# Tuning an antibody Fv against the putative regulatory protein JST12_15005

This site on JST12_15005, a putative regulatory protein from Armatimonadota, mixes two kinds of chemistry. A helix and neighbouring strands present nonpolar side chains alongside charged ones, so a binder has to cover greasy surface without stranding charges away from water.

Target sequence: MSPILNVGFNNYVVTDKVVALVSSESAPMRRMVQILRKEGKVIDATQGRRTRSVLFTSGDGIVLSAISQETLAKRLTGGDNTVGESEEDEE

Starting Fv: VH: QVQLVESGGGVVKPGGSLRVSCVVSGFTSILQLIHWVRQAPGKGLEWVSSIFLAGNRINYAESVKGRFTISRDNAKNSLYLQMNSLRAEDTAVYYCARVLHLFTVGGDLDPWGQGTLVTVSS VL: QAVVTQPPSVSGAPGQRVIISCTGSGSNIGDDNSVHWYQQLPGTAPKLLIYGNNKRPSGVPDRFSGSKSGTSASLAITGLQAEDEADYYCQSVDDYFIAVFGGGTKLTVL

In silico complex, binder last:
Amino acid sequence: MSPILNVGFNNYVVTDKVVALVSSESAPMRRMVQILRKEGKVIDATQGRRTRSVLFTSGDGIVLSAISQETLAKRLTGGDNTVGESEEDEE
Amino acid sequence: QVQLVESGGGVVKPGGSLRVSCVVSGFTSILQLIHWVRQAPGKGLEWVSSIFLAGNRINYAESVKGRFTISRDNAKNSLYLQMNSLRAEDTAVYYCARVLHLFTVGGDLDPWGQGTLVTVSS
Amino acid sequence: QAVVTQPPSVSGAPGQRVIISCTGSGSNIGDDNSVHWYQQLPGTAPKLLIYGNNKRPSGVPDRFSGSKSGTSASLAITGLQAEDEADYYCQSVDDYFIAVFGGGTKLTVL
């Protein structure tokens, strides 16, 4: 179990601080991201690419990733955490 | 299954204070979005306050801002609504209610507690 | 913020169909907002009846149905029964996840 999770483009979150990993596709989730961005509570790790997942942390905000929630879940459960943003987010 | 139970209601004079509580049992998560909703006798439902993300996103109805404070004790699975400077129009049954499908439909409330009555009377 | 409007009352005879309307604005009831419905029997807490515009929780009979079009939503009750006499509330959320309730509709079964 890695103490850090690669969320793309050499950005990392502390694994123990991830509370939920959610698809970015639903209307309520898109609205929540918009609200939290206006409040300055978004860490945007997408580098302008399409957001695929939202990570809720135990802190005050969220992390946006261009990596799918499925790929990030595989990394959390012992998958290859050294691969950058590219694995499933373009495929 | 999740249950919500309110307590702490009672009779208080105008200008007084009262704290109502909501205990969440069964299944809990810091990602729950929970609302306080009140209902004056013979009237409709009115949203009062909400809390999300372990207590760091809080909203209040304009009618209660500066007088009411919502807070959360995650260790006790409890929410609190501290009501100060109470007025006659604050007389209501106070419910807590959880958003059931937060990430898919957003905003649907299930379950509700049975409510606790707050009466503000001289 | 924006107001969601319901008729104060509707009535129907047993076996008939009634419709309760719920009208808002684009920020409350629009393409990206869901409408939920609650039944409140006298002396009890509200109970979720319809969520996500048209979905029924387990245990809600299929004679209750919901729909949304534009900035309006509707609750339809068919095969009206005496036990359906209650208050009905529609509810949406605004752009800040604040719950916005309609004023409620008292259903009388004649």

All structures and binding effects here are computed, and experiments might show something different. Numbering is sequential along each chain, and binder residues are labelled heavy or light.

The starting Fv is the first baseline. Each trial mutates the baseline and replaces it only if predicted binding improves.

## Heavy L53I/N56I

In CDR-H2, heavy Leu53 rests on target Phe56, while heavy Asn56 hydrogen-bonds to target Lys41, Gly59 and Asp60. With both changed to isoleucine, predicted affinity is about the same, and the baseline stays. The Phe56 contact and the backbone bond to Lys41 survive. Heavy Ile56 lies against target Leu36, Asp60 and Gly61, so packing may offset the lost hydrogen bonds.

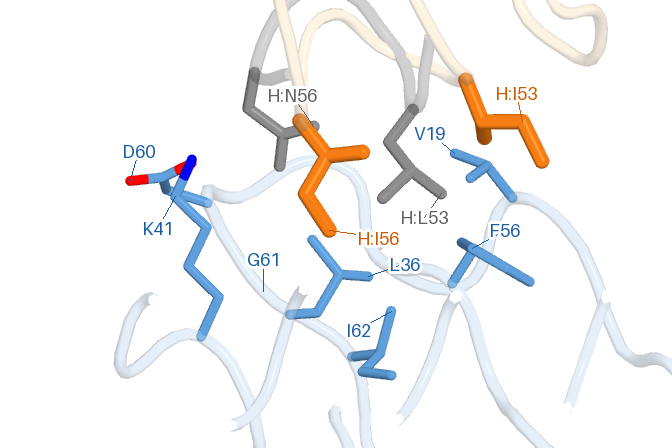
Heavy L53I/N56I near target Leu36, Lys41, Phe56 and Asp60, with old side chains gray, new ones orange and target residues blue. In every panel, a dashed line is a polar contact in that particular model; the description keeps to bonds found in a majority of the models.

## Heavy F103H / light D95K

Heavy Phe103 in CDR-H3 contacts target Val22, Met29 and Phe56 and makes a backbone hydrogen bond to Ser26. Light Asp95 grazes target Arg31 and Ile35. Histidine and lysine here are predicted to diminish binding. No reliable pose emerges, but a polar ring may suit the greasy patch poorly, and lysine may repel Arg31.

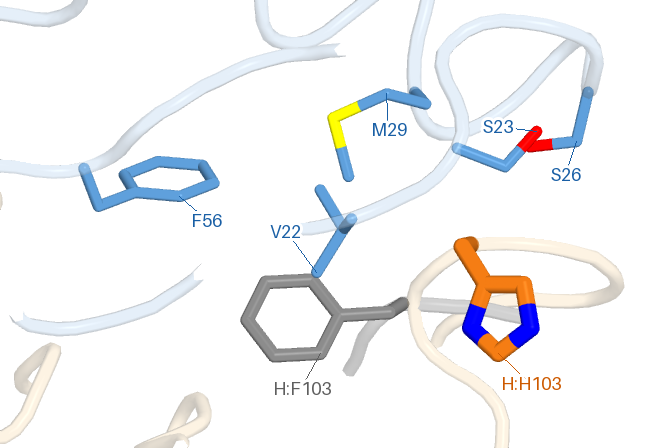
Heavy F103H beside target Val22, Met29 and Phe56.

## Heavy G55N/T104A

Heavy Gly55, with no consistent target contact, becomes asparagine, and heavy Thr104, which brushes target Ser26 and Pro28, becomes alanine. Predicted affinity rises, and both mutations enter the baseline. Heavy Asn55 now meets target Asp60, while heavy Ala104 only skims Pro28. The added contact may help, though neither mutation is tested alone.

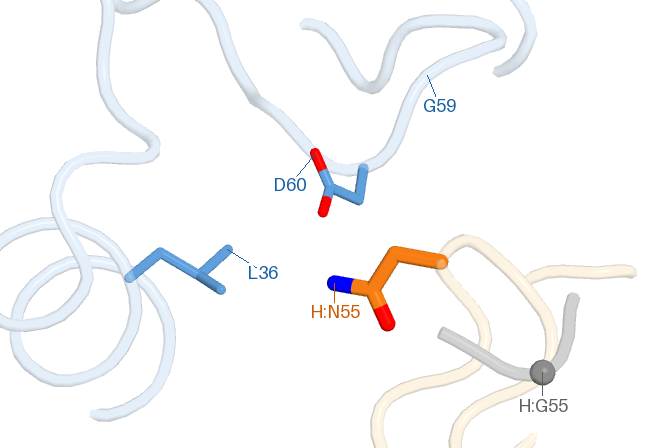
Heavy G55N near target Leu36, Gly59 and Asp60.

## Light D94Y

Light Asp94 in CDR-L3 has only marginal contact with target Arg31. With tyrosine there, the modelled interaction gets weaker. A backbone hydrogen bond to Arg31 forms and light Tyr96 reaches target Met32, but the pose shifts. Heavy Leu31, Asn55 and Arg57 lose target Phe56, Asp60 and Ile35 respectively, which probably outweighs the gains.

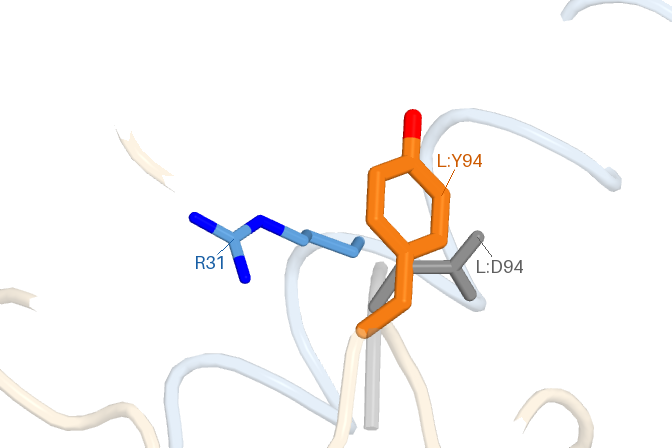
Light D94Y beside target Arg31.

## Heavy A104E

Glutamate replaces heavy Ala104, which skims target Pro28. Predicted binding is essentially unchanged, so alanine stays. Glutamate makes the same faint contact, suggesting that its charge remains outside the interface.

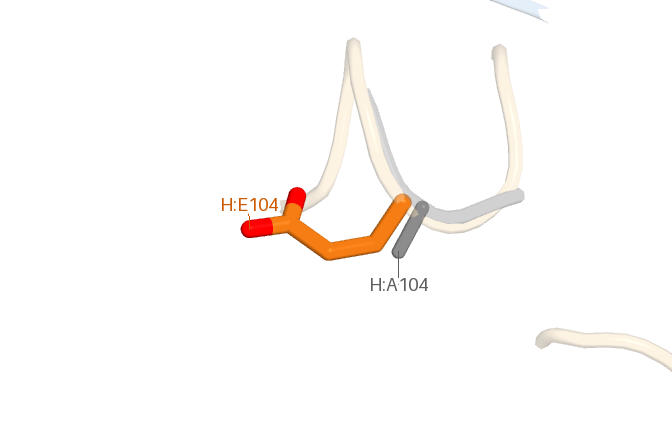
Heavy A104E, with no target residue close enough to draw.

## Light N33D

Light Asn33 in CDR-L1, just within reach of target Arg31, becomes aspartate. Predicted affinity holds level, and the mutation is not kept. A salt bridge to Arg31 forms, but light Asp32 loses its backbone hydrogen bond to that residue. One polar contact apparently substitutes for another.

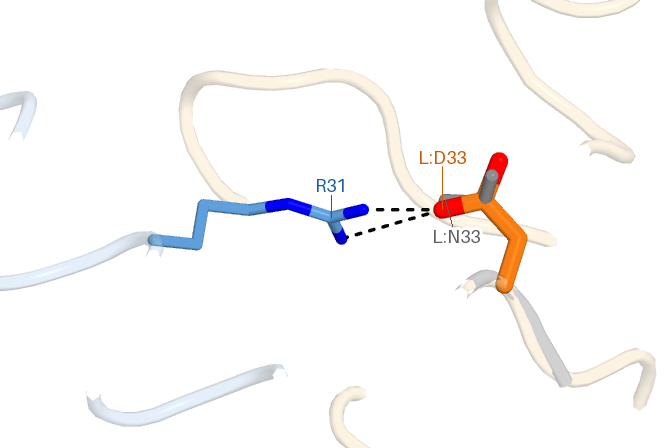
Light N33D beside target Arg31.

## Heavy F52V/R57V

Heavy Phe52 covers target Met32 and Phe56, while heavy Arg57 leans on target Ile35 and forms a salt bridge with Glu39. The double valine variant is predicted to bind far more weakly and cannot be placed reliably. Valine has neither the reach nor the charge of the old residues, so either loss could be responsible.

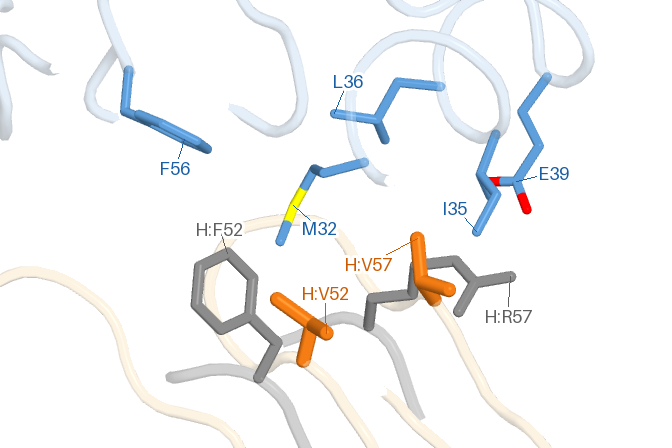
Heavy F52V/R57V near target Met32, Ile35, Glu39 and Phe56.

## Heavy I30Y / light D95L

Heavy Ile30 in CDR-H1 sits against target Val19, and light Asp95 grazes target Arg31 and Ile35. With tyrosine and leucine in their places, predicted binding is weaker. Both keep the same partners, so the contacts do not explain the decline.

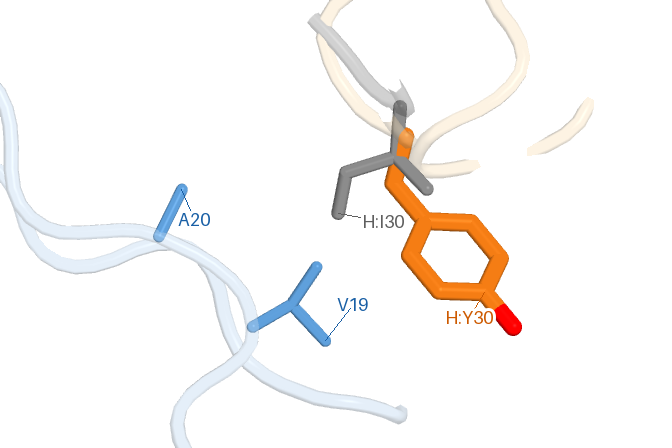
Heavy I30Y beside target Val19 and Ala20.

## Heavy G106S

Heavy Gly106 in CDR-H3 lightly touches target Pro28. On mutation to serine, predicted affinity falls sharply. There is no dependable pose to inspect, but the loop may need a backbone shape or tight clearance that glycine allows.

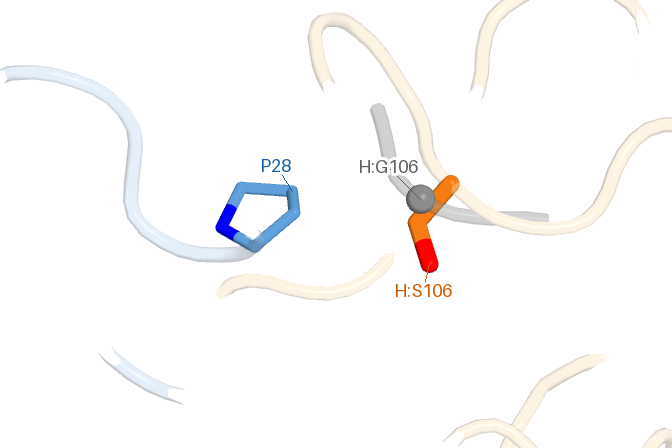
Heavy G106S near target Pro28.

## Heavy F103L / light F97W

Heavy Phe103 nestles among target Val22, Met29, Met32 and Phe56, and light Phe97 spans target Pro28, Arg31, Met32 and Ile35. Shrinking the first to leucine and enlarging the second to tryptophan is predicted to diminish binding greatly. The pose is uncertain; a cavity, a clash or both could be the cause.

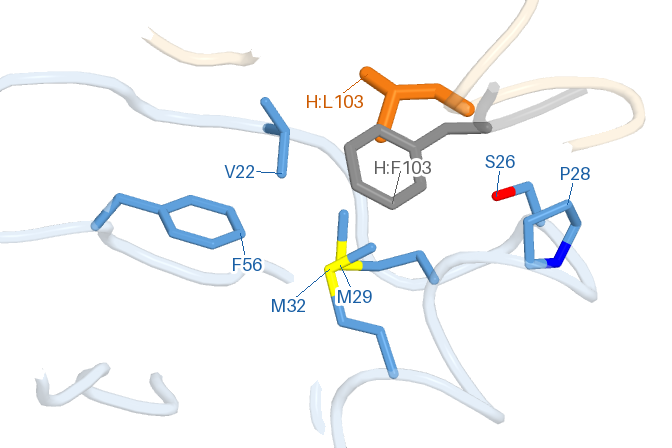
Heavy F103L among target Val22, Met29, Met32 and Phe56.

## Heavy L102Y / light D95L

Heavy Leu102 makes glancing contact with target Pro28, as light Asp95 does with target Arg31 and Ile35. When they become tyrosine and leucine, the modelled interaction gets much weaker. No trustworthy pose shows why. Light D95L also features in an earlier decline, but is isolated in neither trial.

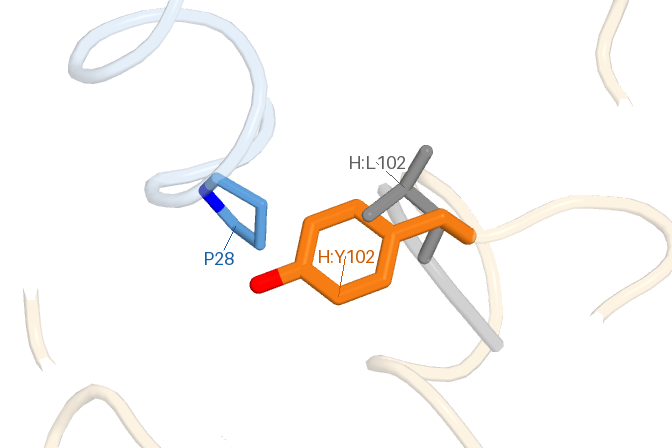
Heavy L102Y near target Pro28.

## Heavy L31T/A104P

Heavy Leu31 lies on target Ala20 and Phe56, and heavy Ala104 skims target Pro28. Predicted binding is far weaker with threonine and proline at these positions, and the complex has no well-defined pose. Threonine may give up nonpolar packing, or proline may distort CDR-H3.

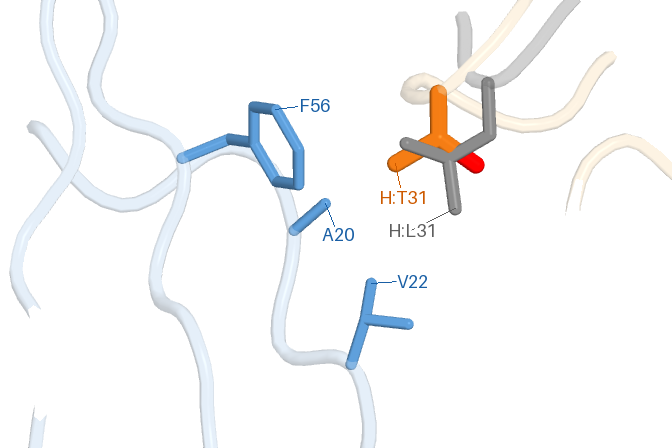
Heavy L31T beside target Ala20, Val22 and Phe56.

## Light F97L

Light Phe97 lies along the target helix at Pro28, Arg31, Met32 and Ile35. The leucine variant is predicted to bind more weakly. Of those contacts only Arg31 remains, while heavy Asn55 loses target Asp60 and light Asp32 loses target Ala27. Leucine seems too small to cover the helix as the ring does.

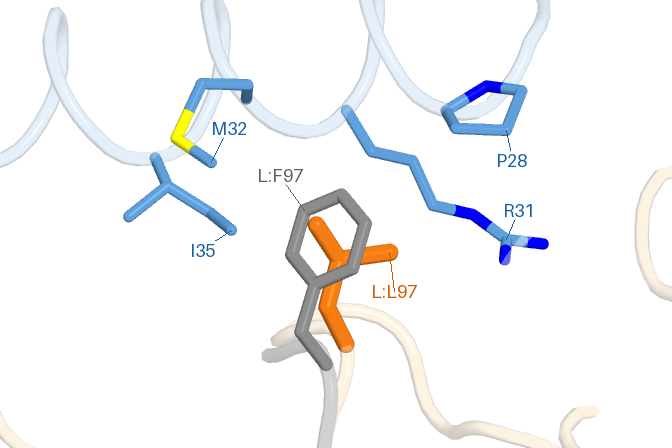
Light F97L against target Pro28, Arg31, Met32 and Ile35.

## Heavy A104S

Serine adds a hydroxyl to heavy Ala104, at the fringe of target Pro28. Predicted affinity falls. The serine only brushes target Ser26 and Pro28, which leaves the loss unexplained. Polarity alone is an unlikely cause, since glutamate is tolerated.

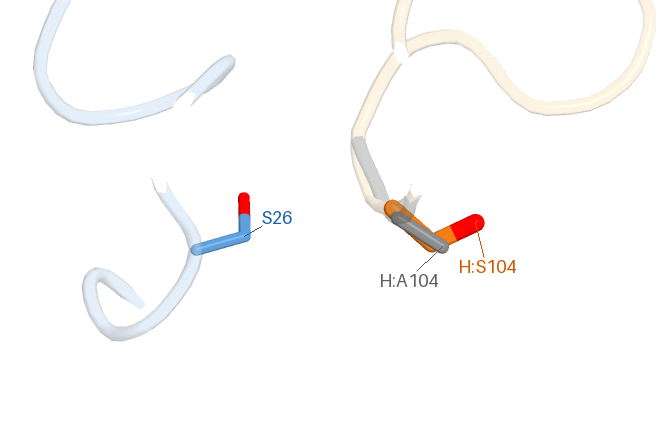
Heavy A104S near target Ser26.

## Heavy N55L

Heavy Asn55 rests against target Asp60. Changing it to leucine is predicted to boost binding, and the mutation joins the baseline. Leucine reaches target Leu36, Phe56 and Gly61 as well as Asp60, although heavy Arg57 slips off target Ile35. Wider nonpolar coverage is the likely benefit.

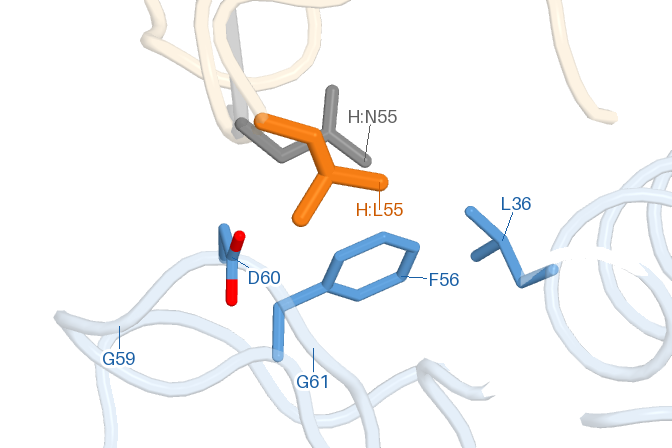
Heavy N55L among target Leu36, Phe56, Asp60 and Gly61.

## Heavy A54Y / light V93T

Heavy Ala54 hardly reaches target Phe56 and Gly59, and light Val93 grazes target Arg31. With tyrosine and threonine, the modelled interaction gets stronger, and both are carried forward.

Heavy Tyr54 lies across target Phe56, Thr57, Gly61 and Ile62 and hydrogen-bonds to the backbones of Thr57 and Gly61. Heavy Leu31 loses target Ala20, and heavy Leu55 loses target Phe56 and Asp60. Light Thr93 has no lasting target contact. A ring with a hydroxyl plausibly suits this mix of nonpolar surface and available backbone, but the two mutations' effects cannot be separated.

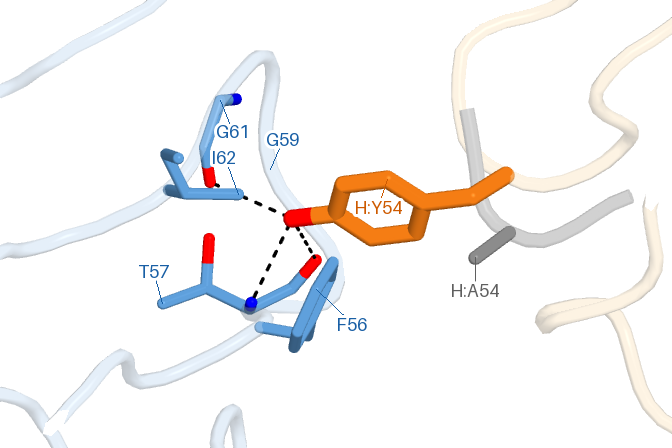
Heavy A54Y against target Phe56, Thr57, Gly61 and Ile62.

## Light D32W

Light Asp32 makes a backbone hydrogen bond to target Arg31. The tryptophan variant is predicted to bind more tightly and becomes the baseline. The indole settles against target Pro28 and Arg31, and heavy Leu31 regains target Ala20. A broad ring over proline and arginine is probably worth more here than the lost hydrogen bond.

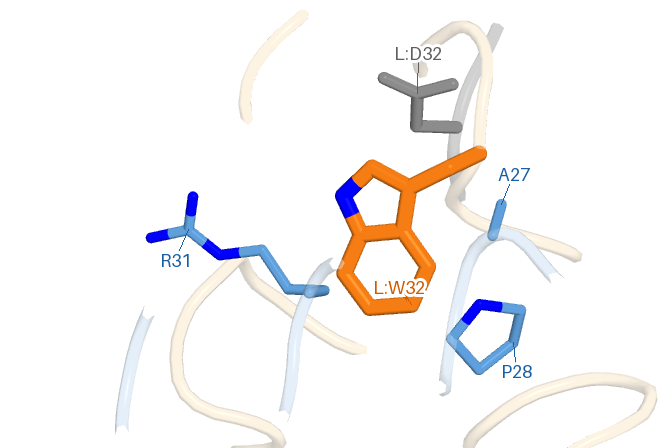
Light D32W beside target Ala27, Pro28 and Arg31.

## Heavy F103I/G106Y

Heavy Phe103 contacts target Met29, Met32 and Phe56, with a backbone hydrogen bond to Ser26, while heavy Gly106 just meets target Pro28. With isoleucine and tyrosine there, predicted affinity falls steeply. No reliable pose is available, but losing the phenyl ring and crowding the glycine position are both plausible causes.

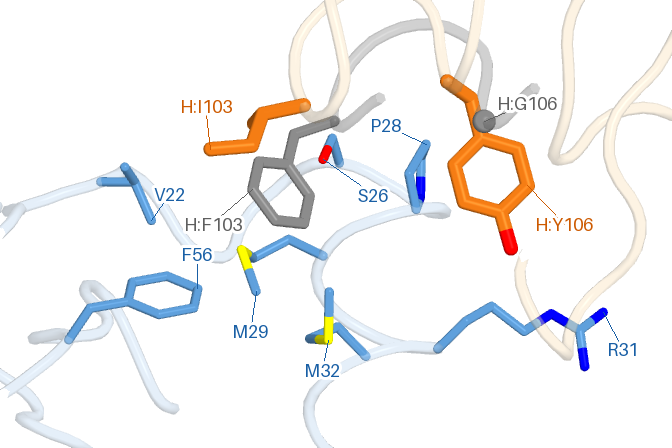
Heavy F103I/G106Y near target Pro28, Met29, Met32 and Phe56.

## Heavy A54Y/G55L/T104A with light D32W/V93T

The best design is the baseline set by light D32W, and its predicted binding is far stronger than that of the starting Fv.

Final Fv: VH: QVQLVESGGGVVKPGGSLRVSCVVSGFTSILQLIHWVRQAPGKGLEWVSSIFLYLNRINYAESVKGRFTISRDNAKNSLYLQMNSLRAEDTAVYYCARVLHLFAVGGDLDPWGQGTLVTVSS VL: QAVVTQPPSVSGAPGQRVIISCTGSGSNIGDWNSVHWYQQLPGTAPKLLIYGNNKRPSGVPDRFSGSKSGTSASLAITGLQAEDEADYYCQSTDDYFIAVFGGGTKLTVL

Its interface is modelled with confidence. In this model, heavy Leu55 lies against target Lys41 and Asp60, heavy Arg57 again touches target Ile35, and light Asp95 contacts target Arg31 and makes a backbone hydrogen bond to it.

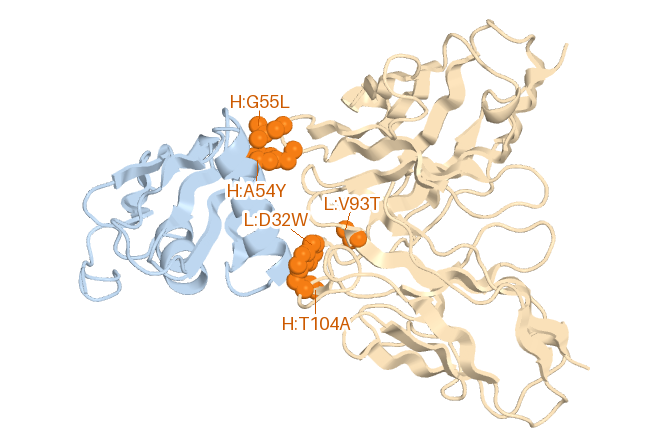
The final complex, with the target pale blue, the binder pale orange and side chains that differ from the start as orange spheres.

## What this target wants from a binder

The predictions favor aromatic coverage of the helix and strands. Heavy Phe103 and Phe52 serve the patch around target Met29, Met32 and Phe56, while light Phe97, Trp32 and Tyr96 cover the helix from Pro28 to Ile35. Heavy Ile30 and Leu31 supply aliphatic contacts at target Val19 and Ala20, and heavy Arg57 pairs with target Glu39. Near the target's Asp60 loop, leucine is favored over asparagine at heavy 55. Tyrosine at heavy 54 offers both packing and hydrogen bonds, though its support, like that for several retained residues, comes from paired mutations.

The predictions argue against replacing heavy Gly106, shrinking light Phe97, or placing tyrosine at light 94 or serine at heavy 104. Every pair that removes heavy Phe103 or Phe52 also lowers predicted affinity. At target Arg31, an added salt bridge brings no predicted gain, whereas an added aromatic face at light 32 does.